The target is Homeodomain-only protein, from jawed vertebrates: MSAEPASGPTEDQVEILEYNFSKTNPHPDPTALCLIAAEAGLSEEETRKWFKQRLAQWRRSEGLPSECRSVTD

The starting binder is a nanobody (VHH): QVQLVESGGRLVQTGGSLRLSCAASGDTSSIHAVGWFRQAPGKEREFVAAINWRAGSTYYADSVAGRFTISRDNAKNTVALQMNSLKPEDTAIYYCAALAETPSGRNSVYWGQGTQVTVSS

Modelled complex:
Amino acid sequence: MSAEPASGPTEDQVEILEYNFSKTNPHPDPTALCLIAAEAGLSEEETRKWFKQRLAQWRRSEGLPSECRSVTD
Amino acid sequence: QVQLVESGGRLVQTGGSLRLSCAASGDTSSIHAVGWFRQAPGKEREFVAAINWRAGSTYYADSVAGRFTISRDNAKNTVALQMNSLKPEDTAIYYCAALAETPSGRNSVYWGQGTQVTVSS
Repeated sequence: MSAEPASGPTEDQVEILEYNFSKTNPHPDPTALCLIAAEAGLSEEETRKWFKQRLAQWRRSEGLPSECRSVTD
Repeated sequence: QVQLVESGGRLVQTGGSLRLSCAASGDTSSIHAVGWFRQAPGKEREFVAAINWRAGSTYYADSVAGRFTISRDNAKNTVALQMNSLKPEDTAIYYCAALAETPSGRNSVYWGQGTQVTVSS
């Protein structure tokens, strides 16, 4: 059963968010978040929450230089 | 690189109207979105309105919805903010900002210098 969290961004919105995450610093300031939200068609709050979760994911991959790499090498 | 210049800020009466303009120059094809932000004395800078550069869809803060309209003039690479039914609470420095790609292919926010809007009672 797919998770249908009613409040989550759509696949198209996530694509825009991922693009901006890959193209900006991992720490977009609040004004950058507002512009990204407008591009994606989301609220600032939803965009901020998504980036917070995504940044935590990115930090985990960055903070695991030896342990995370064991998955691939 | 993108440069932004705001214009049109001035003193207006409560209930009046004012149109701000933001002229974009440089690599305007790299722009993804343009927005207006404002900062009143002693307050944090807050979002006002934004427009998706390619799609033209618009987004507004609750405090200005129905009163302000953001638009883009593609021929002039300008973004306008039409402000109607102005209130003293709208008094602020208004900044134009663009989310755009740098030459290296990253995204950055480019800011204008700001234009003062004062709404008298």

Residues are numbered sequentially along each chain, not by an antibody scheme. All structures here, and all gains, losses and ties in binding, are computed rather than measured.

The site is mostly helical. One stretch of the target presents Tyr19, Asn20 and Lys23 and leads into a loop at Thr24. Another runs from Thr31 to Glu39 and includes the nonpolar Ala32, Cys34, Leu35, Ile36 and Ala38. The nanobody's CDR3 reaches both stretches, while its framework residues Phe37, Phe47 and Trp111 rest on the second. His32 in CDR1 and Asn52 in CDR2 hydrogen-bond to the target's Glu39.

With Asn107Ser in CDR3, the predicted interface is about as stable as before. Asparagine hydrogen-bonds to the target's Asn20 and packs against Lys23. Serine gives up the Asn20 bond but keeps the packing and makes a backbone-to-backbone hydrogen bond with Lys23, apparently an even trade. The starting design remains the running best.

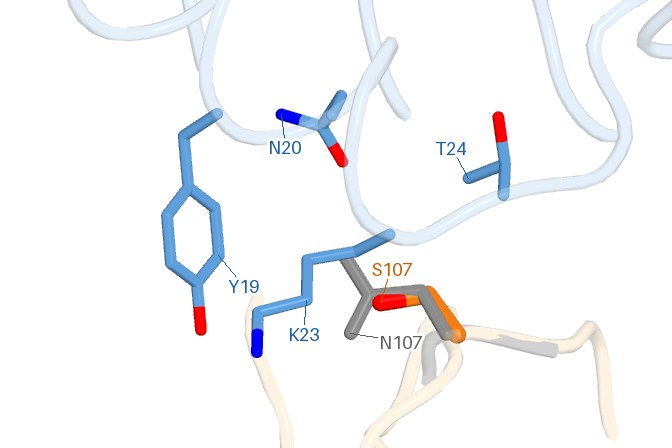
Asn107Ser near the target's Tyr19, Asn20, Lys23 and Thr24, with the old side chain gray, the new one orange and target residues blue. Each close-up shows one of several predicted models, with close polar atoms joined by dashes; only those that persist from model to model count as bonds in the text.

Ala33Phe, in CDR1, is predicted to hurt binding. Alanine only grazes the target's Leu35, and the mutant yields no reliable pose. The ring may be too bulky here, but there are no trustworthy contacts to confirm that. Alanine stays.

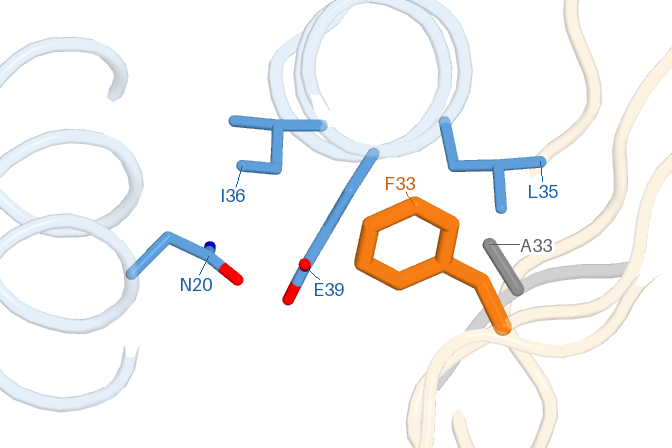
Ala33Phe with the target's Asn20, Leu35, Ile36 and Glu39.

If Arg106Thr is introduced in CDR3, the computed verdict is no change. Arginine hydrogen-bonds to the backbone of the target's Thr24, whereas threonine packs against Lys23. The long, charged side chain seems dispensable, but the substitution is not kept.

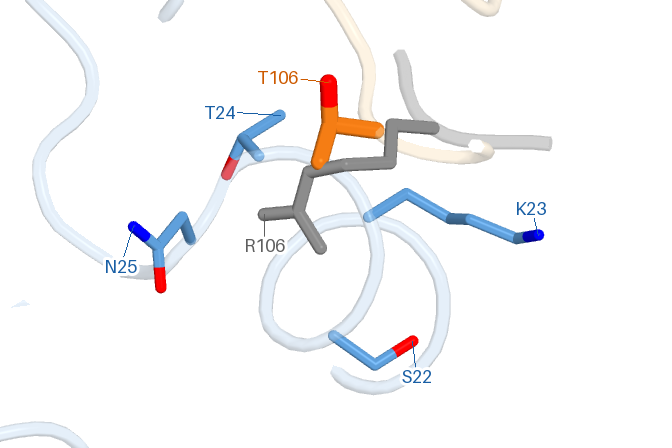
Arg106Thr beside target residues Ser22 to Asn25.

After Leu99Trp in CDR3, the modelled interface is more stable. Leucine packs on the target's Leu35 and Ile36. Tryptophan keeps both, extends to Ala32 and hydrogen-bonds to Asn20, while the binder's Val109 gains contact with Thr31. An indole offers a broad nonpolar face and an NH donor, which plausibly suits a greasy patch with a polar rim. This mutant becomes the running best.

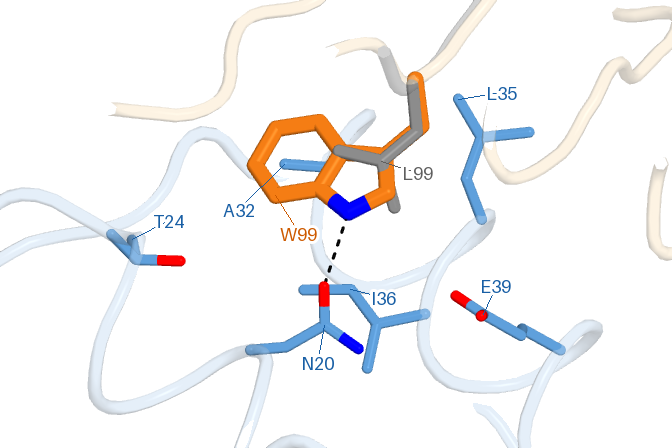
Leu99Trp among the target's Asn20, Thr24, Ala32, Leu35, Ile36 and Glu39.

Asn52Ser, in CDR2, helps predicted binding. In the running best, asparagine only brushes the target's Glu39, and serine is similarly slight in its contact with Ala38 and Glu39. The clearer change is in the binder's Tyr59, which leaves Gly41 to pack on Glu44 and hydrogen-bond to its backbone. Framework Phe37 also loses contact with the target's Cys34. Perhaps the smaller side chain lets CDR2 settle differently. Ser52 is carried forward.

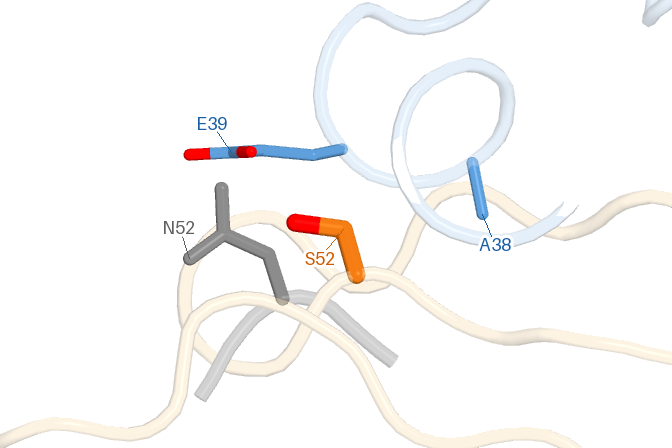
Asn52Ser next to the target's Ala38 and Glu39.

For Asn107Leu, the computed verdict is improvement. Leucine keeps the packing and backbone hydrogen bond with the target's Lys23, and replaces the hydrogen bond to Asn20 with packing on Asn20 and Tyr19. The binder's His32 loses a hydrogen bond to Tyr19. Given the earlier tie with serine, covering the tyrosine ring and the lysine's hydrocarbon stem seems worth more than bonding to Asn20. Leu107 joins Trp99 and Ser52 in the running best.

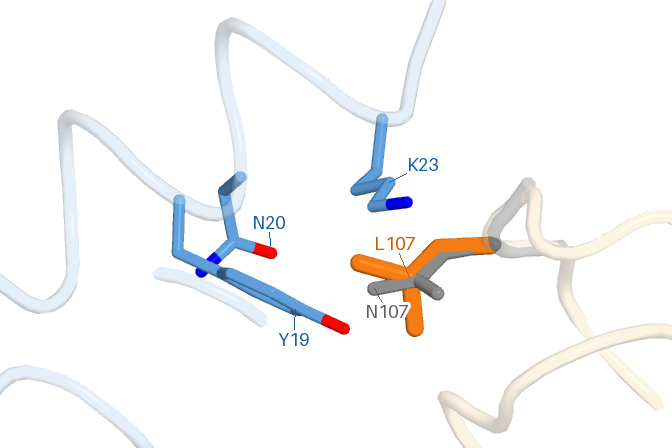
Asn107Leu against the target's Tyr19, Asn20 and Lys23.

After the reversion Trp99Leu, the predicted interface is far less stable. Leucine still packs on the target's Leu35 and Ile36, but the Asn20 hydrogen bond and the contacts with Thr24 and Ala32 disappear. The binder's Ser57 and Tyr59 also let go of the target's Ala38. Tryptophan, which is retained, appears to anchor more than its immediate surroundings.

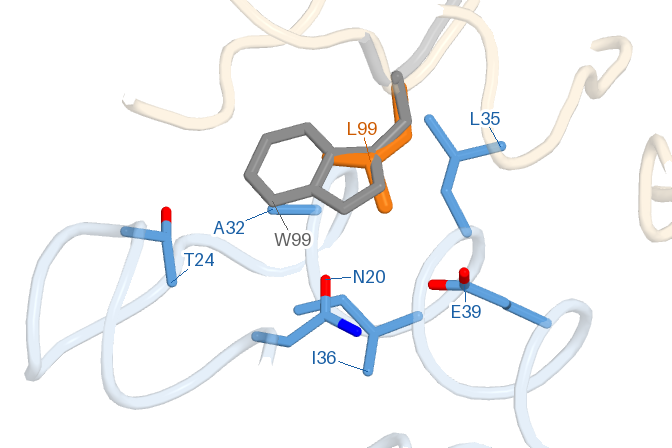
Trp99Leu with the target's Asn20, Thr24, Ala32, Leu35, Ile36 and Glu39.

Ala98His, at the base of CDR3, is expected to hurt binding. Alanine just reaches the target's Leu35, and histidine makes no consistent contact. In CDR2, Ser57 and Tyr59 lose their hydrogen bonds to the backbone of the target's Ala38 and Glu44, and Tyr59 leaves Ser43. The added bulk may disturb how the binder sits, and the mutant is dropped.

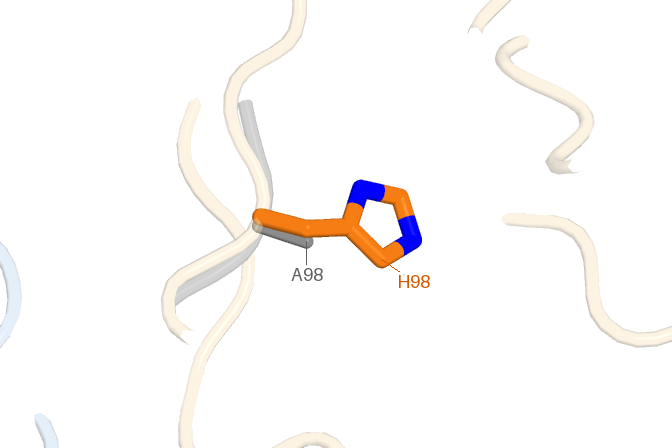
Ala98His, with no target residue near enough to draw.

With Gly105Asp in CDR3, the computed verdict is no change. The backbone hydrogen bond to the target's Lys23 persists, and aspartate adds a salt bridge to that lysine. Exposed charge pairs often gain little because both partners must shed water, which may apply here. Glycine stays.

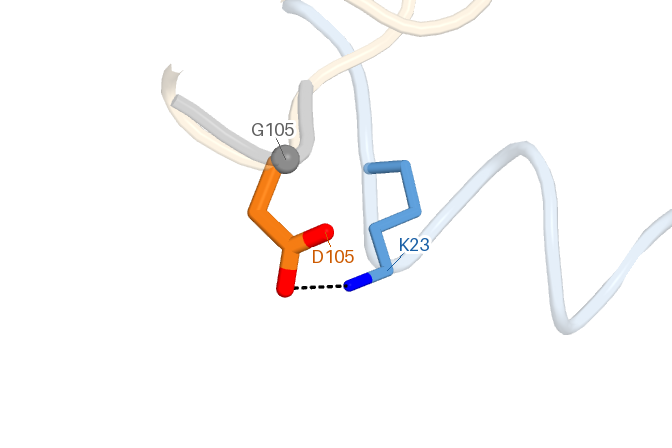
Gly105Asp and the target's Lys23.

The modelled interface after Arg54Gly in CDR2 is less stable. Neither residue touches the target consistently, yet in CDR3 both Gly105 and Arg106 lose contact with the target's Lys23. The local contacts do not explain this distant effect. Arginine is kept.

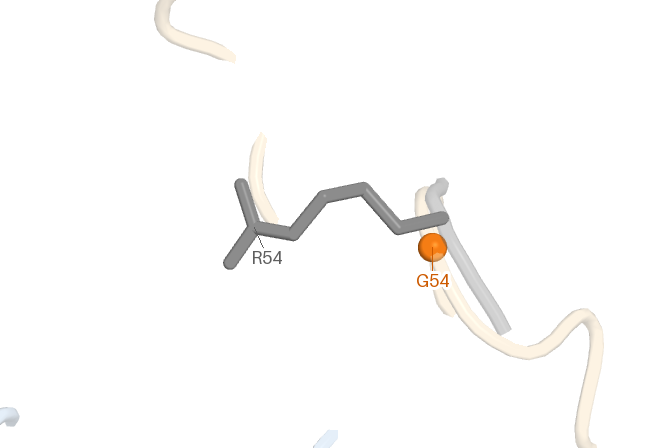
Arg54Gly, with the old binder laid onto the new pose and no target residue close enough to draw.

Glu101Ser, in CDR3, hurts predicted binding. Glutamate hydrogen-bonds to the target's Tyr19, while serine makes no lasting contact, and the binder's Gly105 loses its bond to Lys23 as well. A carboxylate is a good acceptor for a tyrosine hydroxyl, and serine is probably too short to take its place. Glu101 remains.

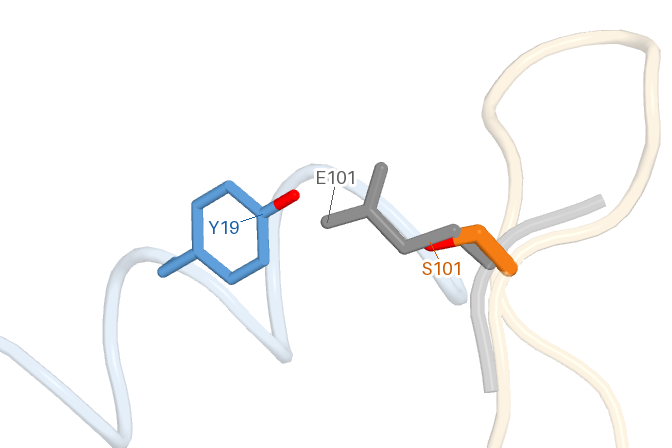
Glu101Ser and the target's Tyr19.

If Ala97Gly is introduced at the start of CDR3, binding is predicted to stay about the same. Both residues lie at the fringe of the target's Leu35, so the methyl group seems to contribute little. The running best is unchanged.

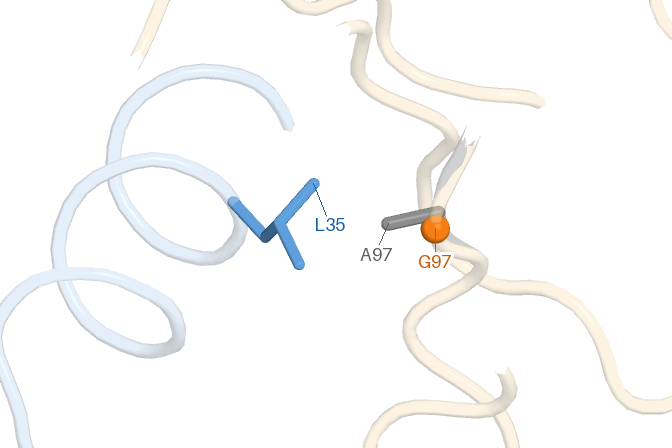
Ala97Gly near the target's Leu35.

After Arg106His, the computed interface is about as stable as before. Arginine now packs on the target's Lys23, which histidine only skims. Together with the threonine result, this suggests a tolerant position. Arginine stays.

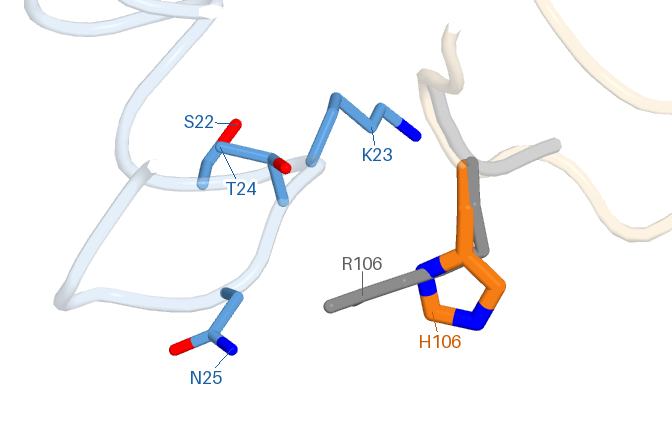
Arg106His alongside target residues Ser22 to Asn25.

Gly35Ser, in the binder's CDR1, is predicted to hurt binding. Serine packs on the target's Leu35, which glycine hardly reaches, but framework Phe37 loses its own contact with that leucine. Ser57 and Tyr59 lose their bonds to the target's backbone, and Tyr59 picks up Gly41. Even a small polar side chain may crowd the space that Leu35 occupies, and glycine is retained.

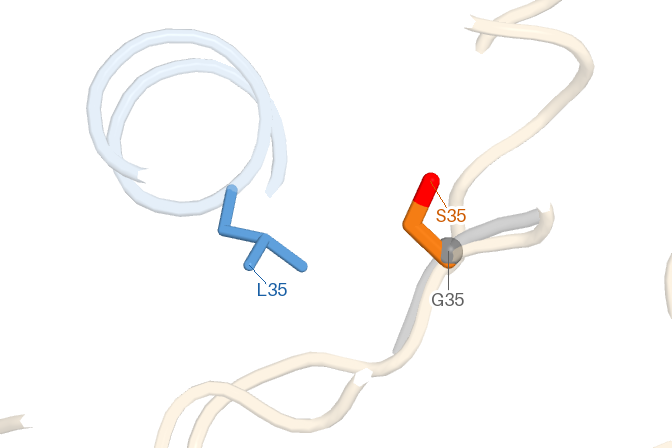
The binder's Gly35Ser facing the target's Leu35.

For Ala33Val, the computed verdict is no change. Alanine now packs on the target's Leu35, and valine adds Glu39, while Ser57 and Tyr59 lose the same contacts as with Ala98His. The extra packing may offset those losses. Valine is tolerated where phenylalanine was not, suggesting limited room, but it is not adopted.

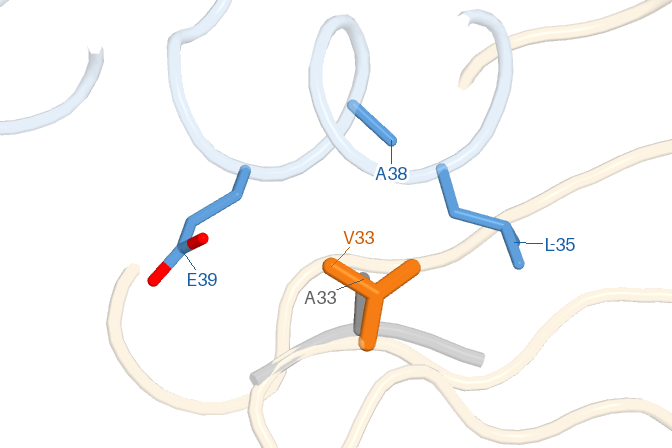
Ala33Val with the target's Leu35, Ala38 and Glu39.

With Trp99Lys, the predicted interface is less stable. Lysine preserves the hydrogen bond to the target's Asn20 and the packing on Leu35 and Ile36, and adds a salt bridge to Glu39. However, it misses Thr24 and Ala32, and the binder's Val109 comes off Thr31. A thin, flexible chain apparently cannot replace the broad ring, even with a charge partner. Tryptophan stays.

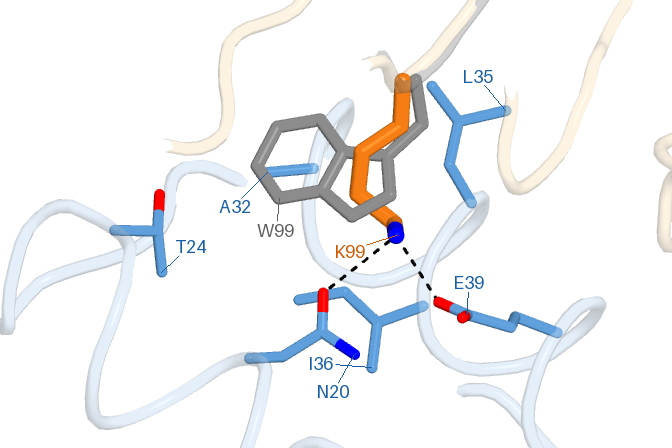
Trp99Lys among the target's Asn20, Thr24, Ala32, Leu35, Ile36 and Glu39.

The best design overall carries Asn52Ser + Leu99Trp + Asn107Leu. It has a confidently modelled interface and is predicted to bind far better than the starting nanobody.

Its sequence is: QVQLVESGGRLVQTGGSLRLSCAASGDTSSIHAVGWFRQAPGKEREFVAAISWRAGSTYYADSVAGRFTISRDNAKNTVALQMNSLKPEDTAIYYCAAWAETPSGRLSVYWGQGTQVTVSS

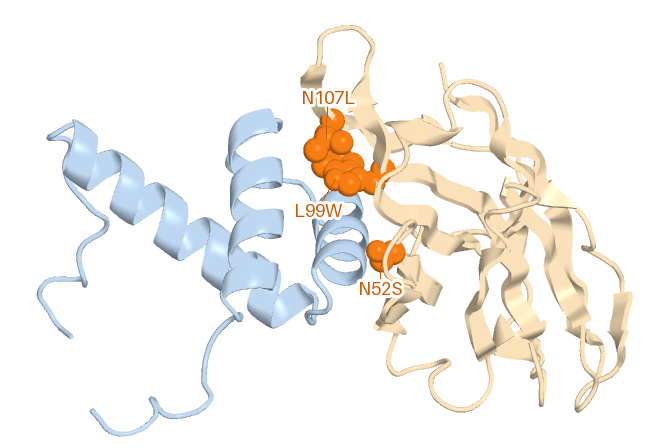
The final complex, with the target pale blue, the binder pale orange and the side chains that differ from the start as orange spheres.

Against this target, the predictions favor broad packing supported by well-placed hydrogen bonds. Binder position 99 does best with tryptophan, which covers the target's Ala32, Leu35 and Ile36 while bonding to Asn20. Position 107 favors a nonpolar leucine against Tyr19 and Lys23, and position 101 a long acceptor such as glutamate for Tyr19. A small serine at 52 goes with Ser57 and Tyr59 gripping the target's backbone at Ala38 and Glu44. The binder's His32, Phe37, Phe47, Val109 and Trp111 complete the interface, though none was varied.

The predictions also favor leaving room around the target's Leu35, with glycine at binder position 35, alanine at 98, and alanine or valine at 33. Positions 97, 105 and 106 tolerate the alternatives tried. They argue against bulky rings at 33 or 98, against removing Arg54 merely because it lacks a steady contact, and against giving up packing for a salt bridge.